# A nanobody against a bacterial acyl-CoA thioester hydrolase

Target, acyl-CoA thioester hydrolase: MHTLPIQLRFNDIDTMGHVNNAVIMEFFDLGKARFFHECGFDTDMEDFTVMVVHVEVDFRGQIHLYDNVSVETAVERVGNKSLHLFQRVVKADGTLCAECRTVMSGYSRSAGTSAAIPDAVRALLTA

Starting nanobody, numbered sequentially like the target: QVKLQESGGGLVQPGGSLRLSCASSVPVSSLDEMGWYRQAPGKQRELVAGIDSGGGTLYADSVKGRFTISRDDAKNTVFLQMNSLTTEDTAVYYCNALLDTDEGPSEYWGQGTQVTVSS

Modelled complex:
């Protein structure tokens, strides 16, 4: 499980005093981006990248401004053209705040279509 | 549209076995990935086992050595053999198929079949 601490900001809080659900989706995106960066998968500089095509989220608990939260990211499955991720947002005390399953498609920028996940990328994601 | 129908669920004693079946409305050989997910009450649906078009398999750590996924292309069916069941295996089990296209993956789900492990 890759873990990313999140620094909460005043702008993350909605009028109900909790982190907005749309902001929690941003935490999941940051978790993925950091995970890819740390495993060596450069999505910004290569022709091959991955794009989110499906997301399922369960919101399990509220997050307040001074909570200490992290995003956890794991690879669930690497298919031919698909990458399946499981993520959680958790408090430091272990409280589960949200869970997310994401399906990403491999994509070639030059071809403008879905693409098979290269063996080199597969190795980085499963190392 | 791909339609998936699970069968084989039911009530079983701890330590028992069940075999789940997932019948596909299209040839399973035409699908890029198939698999089984499960959802226990109050939990998010989780991957149990997967099989790709080349016969490669994967398993969740919690089921390795106890569950076996297999595929019968002639019957258009994917199976999950579940052995050494515990109460922690109680869930609705869903068949899943994935068809990769030039526009990205398309995902298909069955209706689910209940598995209950209880003495």

All structures and binding effects here are computed, and none has been tested experimentally.

## 1. Glu103→Tyr

The starting design is the first reference. It has no reliable pose, so its CDR3 residue Glu103 has no assignable contacts. Predicted affinity for the Glu103→Tyr mutant goes up, and it becomes the reference. The binder now docks, but the tyrosine only grazes target Val53, too little to explain the gain.

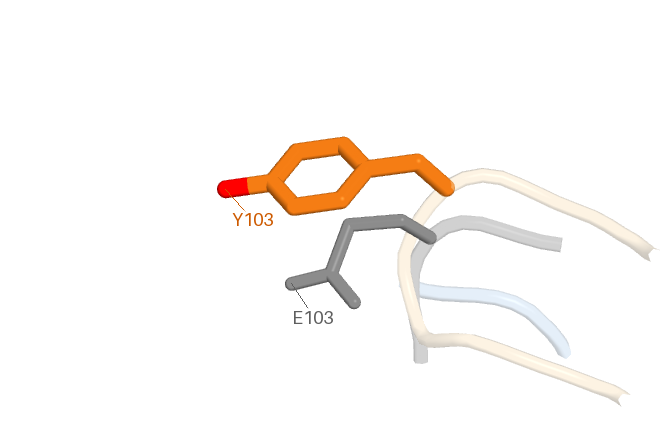
Glu103→Tyr, with old side chains gray, new ones orange and target residues blue in the close-ups, though no target residue is near enough to draw here. In every panel, a dashed line is a polar contact in that particular model; the discussion ignores those that don't recur across predictions.

## 2. Pro105→Trp

The binder's CDR3 Pro105 rests against target Val53 and Ser105. Changing it to tryptophan sharply impairs predicted binding. No convincing pose remains, perhaps because the large indole cannot fit where the compact proline ring sits.

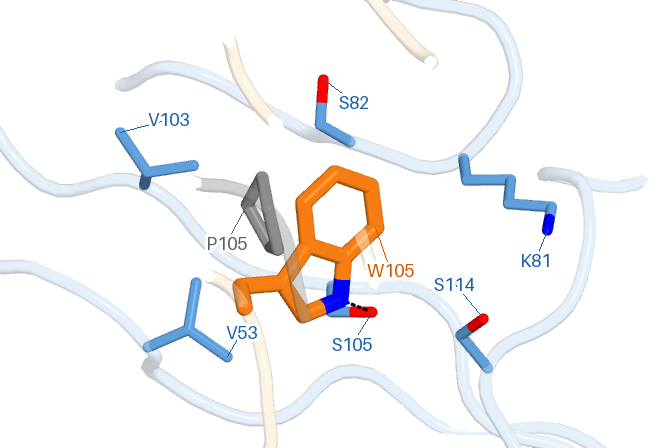
Pro105→Trp beside target Val53, Lys81, Ser82 and Ser105.

## 3. Leu98→Ser

Leu98, in the binder's CDR3, lightly touches target Ser82, His84 and Val103. The model suggests that Leu98→Ser leaves affinity far lower than before. The mutant fails to dock reliably. Despite its light contacts, leucine may cover the target's strands or support CDR3 in a way that small, polar serine cannot.

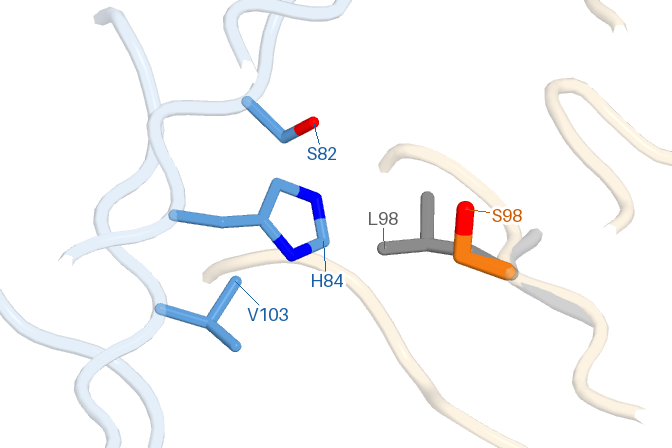
Leu98→Ser laid onto the reference pose, near target Ser82, His84 and Val103.

## 4. Glu33→Met

The binder's CDR1 Glu33 packs and forms a salt bridge with target Arg77, and hydrogen-bonds to Ser82 and His84. With methionine in its place, the binder is expected to bind much worse. No dependable pose emerges. Methionine has similar length but no carboxylate, which probably suits this polar patch poorly.

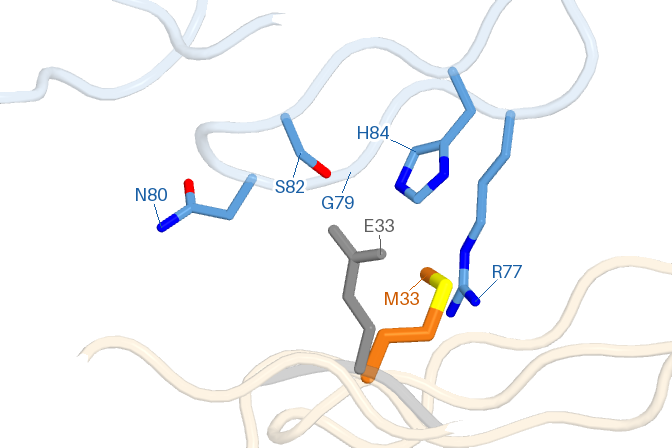
Glu33→Met laid onto the reference pose, near target Arg77, Ser82 and His84.

## 5. Pro105→Val

Valine replaces the binder's Pro105, which lies against target Val53 and Ser105. Predicted affinity stays about the same, and the reference keeps proline. Valine packs against target Lys81 and Ser105, while binder Glu33 gains packing with target Gly79, and binder Leu98 with His84. Another compact, nonpolar side chain seems an even trade.

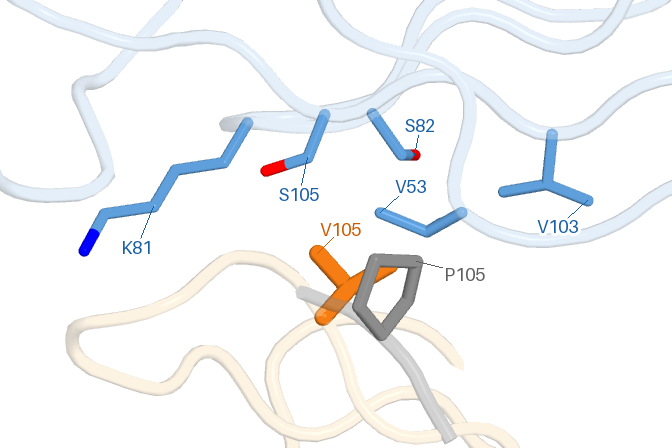
Pro105→Val among target Val53, Lys81 and Ser105.

## 6. Asp100→Tyr

Asp100, in the binder's CDR3, leans on target Lys81. The change to tyrosine brings a severe impairment in modelled binding. The complex has no trustworthy pose. A bulky neutral ring is probably a poor substitute for a short acid beside a lysine.

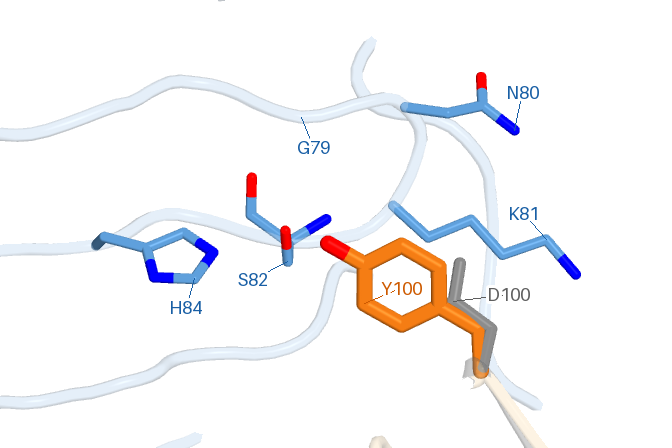
Asp100→Tyr laid onto the reference pose, near target Asn80, Lys81 and Ser82.

## 7. Glu33→Arg

Arginine replaces binder Glu33, the partner of target Arg77, Ser82 and His84. The model puts affinity far below that of the reference. Docking becomes uncertain, plausibly because a long, positive side chain would face the equally positive Arg77.

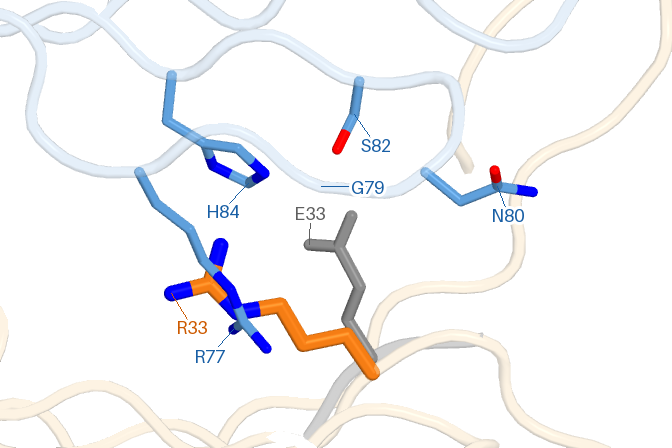
Glu33→Arg laid onto the reference pose, near target Arg77, Ser82 and His84.

## 8. Asp102→Gly

The binder's CDR3 Asp102 packs against target Thr113. With glycine there, the binder is predicted to bind better, and this mutant becomes the reference. Gly102 makes a backbone-to-backbone hydrogen bond with target Ser114, and binder Asp100 also bonds to that serine. Binder Thr101 loses its backbone bond to Ser114, and Leu47 its packing on target Arg77. Glycine's flexibility may let the loop settle more comfortably.

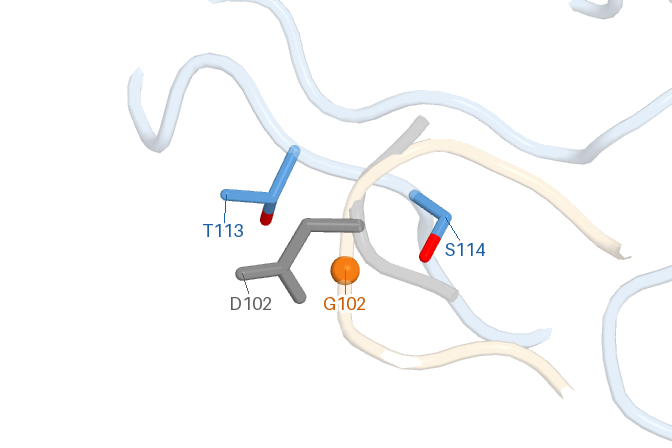
Asp102→Gly beside target Thr113 and Ser114.

## 9. Pro105→Val with Gly102

In the new reference, binder Pro105 still contacts target Val53 and Ser105. Predicted affinity for the valine mutant is essentially unchanged, so proline stays. Valine packs against target Lys81 and Ser105, and its backbone hydrogen-bonds to the latter. Binder Glu33 gains contacts with target Gly79 and the Asn80 backbone, and binder Asp100 forms a salt bridge with Lys81. Extra contacts evidently need not improve the prediction.

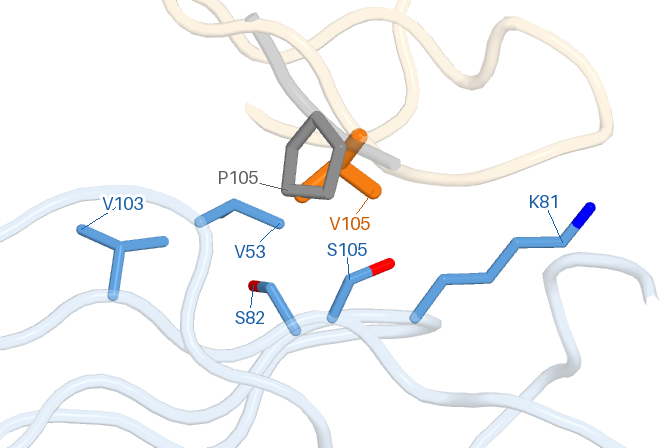
Pro105→Val in the Gly102 design, near target Val53, Lys81 and Ser105.

## 10. Pro105→Tyr

The binder's Pro105, seated on target Val53 and Ser105, is changed to tyrosine. A large loss of predicted binding follows. As with tryptophan, no credible pose is found, which strengthens the inference that this site lacks room for an aromatic ring.

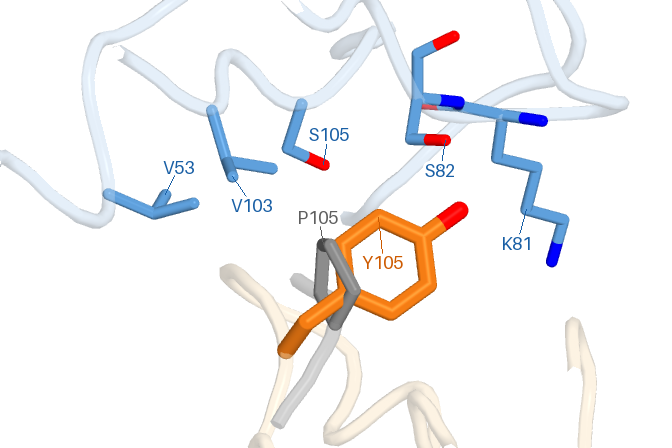
Pro105→Tyr near target Val53, Lys81, Ser82 and Ser105.

## 11. Gly102→Ile

Binder Gly102 meets target Ser114 through a backbone hydrogen bond. The model suggests that Gly102→Ile leaves affinity much lower. Isoleucine keeps that bond and adds packing against target Thr113, so the contacts do not explain the drop. Glycine outperforms both aspartate and isoleucine, hinting that the loop needs backbone freedom here.

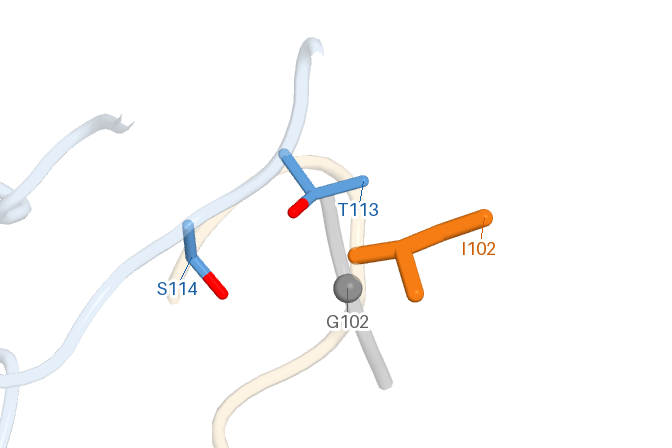
Gly102→Ile beside target Thr113 and Ser114.

## 12. Asp100→Glu

Binder Asp100 packs against target Lys81 and hydrogen-bonds to Ser114. With glutamate in its place, expected binding is far worse. The pose becomes unreliable although the charge is preserved. Together with the tyrosine mutant, this suggests that the position needs a short side chain, and that charge alone is insufficient.

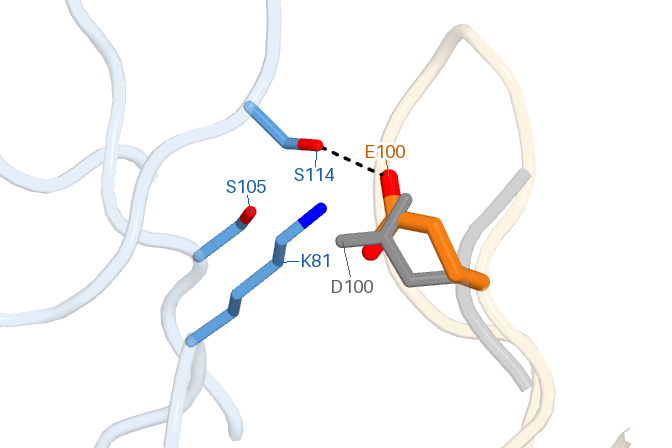
Asp100→Glu near target Lys81, Ser105 and Ser114.

## 13. Glu33→Tyr

Tyrosine replaces binder Glu33 and its contacts with target Arg77, Ser82 and His84. Predicted affinity falls steeply. The mutant finds no settled pose, and a hydroxyl on a bulky ring apparently cannot stand in for the acid.

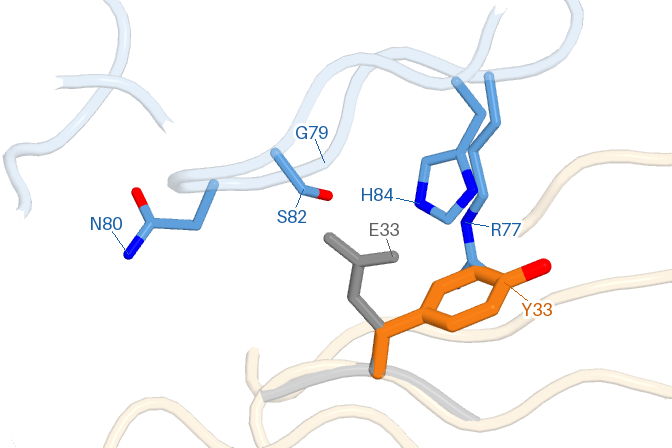
Glu33→Tyr laid onto the reference pose, near target Arg77, Ser82 and His84.

## 14. Glu33→Gln

Binder Glu33, paired with target Arg77 and bonded to Ser82 and His84, becomes glutamine. The computed result is a major impairment of binding. Again there is no reliable pose. Glutamine retains the shape and can still hydrogen-bond, so this mutant points most directly to a need for negative charge.

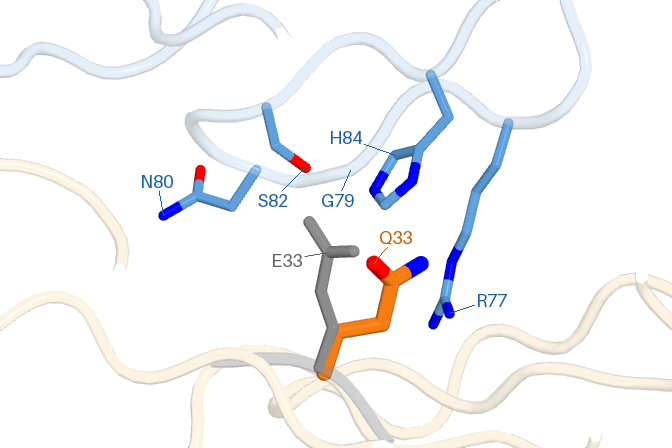
Glu33→Gln laid onto the reference pose, near target Arg77, Ser82 and His84.

## 15. Pro105→Asn

Asparagine takes the place of binder Pro105 against target Val53 and Ser105. The model suggests lower affinity than before. Asparagine only brushes target Val53, Ser82 and Ser105. New contacts elsewhere do not compensate: binder Leu47 with target Arg77, Asp100 with Lys81, and the Gly102 backbone with Thr113. The polar amide probably packs less well here than proline or valine.

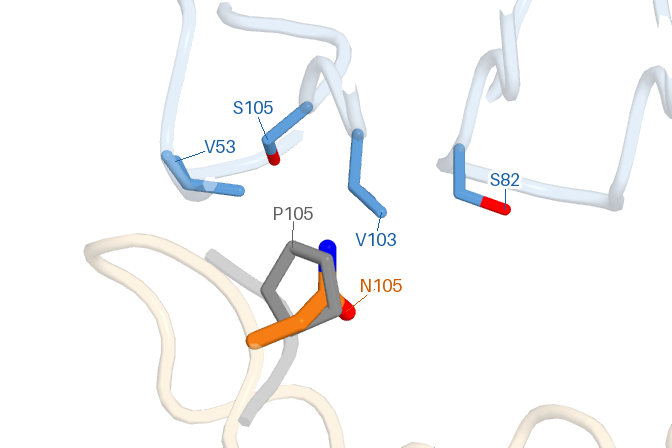
Pro105→Asn near target Val53, Ser82 and Ser105.

## 16. Glu107→Thr

The binder's CDR3 Glu107 forms a salt bridge with target Arg101 but sits near the like-charged Glu56. With threonine there, the binder is predicted to bind worse. Threonine just skims target His54 and Val103. Binder Arg45 gains a backbone hydrogen bond to target Arg101, while binder Asp100 loses its packing on Lys81. The salt bridge seems to be worth more than relief from the repulsion.

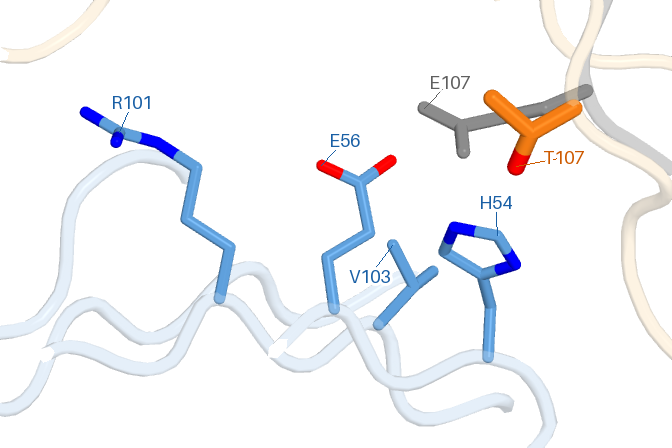
Glu107→Thr among target His54, Glu56, Arg101 and Val103.

## 17. Gly50→Arg

Gly50, in the binder's CDR2, makes marginal contact with target Arg77. Predicted affinity for the Gly50→Arg mutant drops sharply. No clear pose survives. The added side chain probably crowds Arg77 and repels its charge.

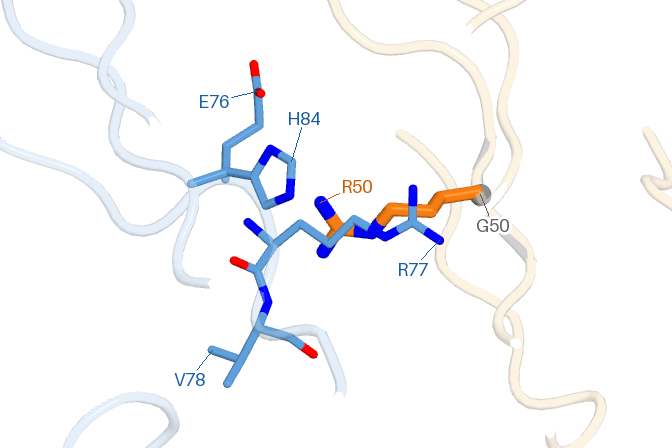
Gly50→Arg laid onto the reference pose, near target Glu76, Arg77, Val78 and His84.

## 18. Glu33→Asp

Binder Glu33, with its salt bridge to target Arg77 and hydrogen bonds to Ser82 and His84, is shortened to aspartate. Modelled binding is greatly enhanced, and the mutant becomes the reference. Asp33 gives up those partners, packs against target Gly79 and Asn80, and hydrogen-bonds to the Asn80 backbone.

Binder Asp32 gains a hydrogen bond to target Asn80, while binder Tyr37 and Leu47 gain packing on target Glu76 and Arg77, respectively. Binder Ile51 and Leu58 lose contact with Arg77, and Gly102 loses its backbone bond to target Ser114. The shorter acid may let the whole binder seat better. An acid appears important at position 33, but the salt bridge itself is dispensable.

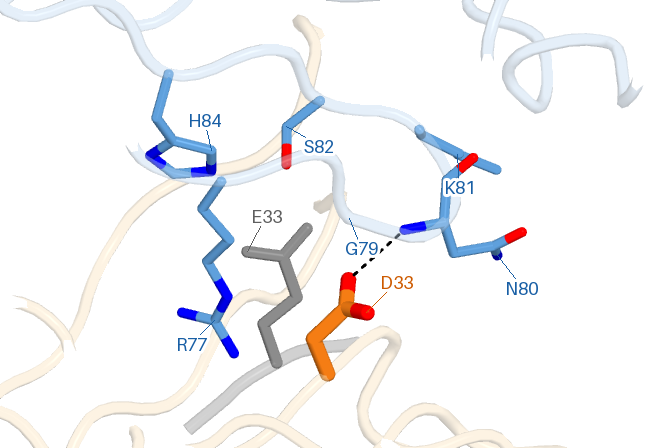
Glu33→Asp near target Arg77, Gly79, Asn80, Ser82 and His84.

## The best design and what the target favors

The best design carries Glu33→Asp, Asp102→Gly and Glu103→Tyr: QVKLQESGGGLVQPGGSLRLSCASSVPVSSLDDMGWYRQAPGKQRELVAGIDSGGGTLYADSVKGRFTISRDDAKNTVFLQMNSLTTEDTAVYYCNALLDTGYGPSEYWGQGTQVTVSS

It has a confidently modelled interface and far better predicted binding than the start.

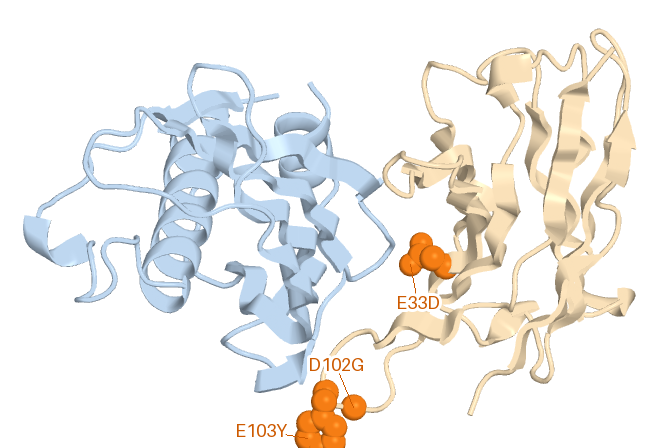
The final complex, with the target pale blue, the binder pale orange and side chains that differ from the start as orange spheres.

The predictions favor short acids facing the target's Gly79–Lys81 loop. Binder Asp32 and Asp33 engage Asn80, while Asp100 forms a salt bridge with Lys81 and a hydrogen bond with Ser114. Length matters, as glutamate does worse than aspartate at both 33 and 100. They also favor an acid at binder position 107 opposite target Arg101, leucine at 98 against His84, and a compact nonpolar residue, proline or valine, at 105. Binder Gly102 and Tyr103 are preferred too, perhaps for their effect on CDR3 shape.

Other contacts carry the interface but are untested by mutation. Binder Asn96 and the Met34 backbone hydrogen-bond to target Arg77. In the framework, Tyr37 meets target Glu76, Leu47 packs on Glu76 and Arg77, Gln44 meets Phe86 and Glu99, and Arg45 pairs with Glu56.

On the binder, the predictions argue against neutral or positive residues at 33, larger side chains at 100, aromatics or asparagine at 105, arginine at 50, serine at 98, isoleucine at 102 and removal of the charge at 107.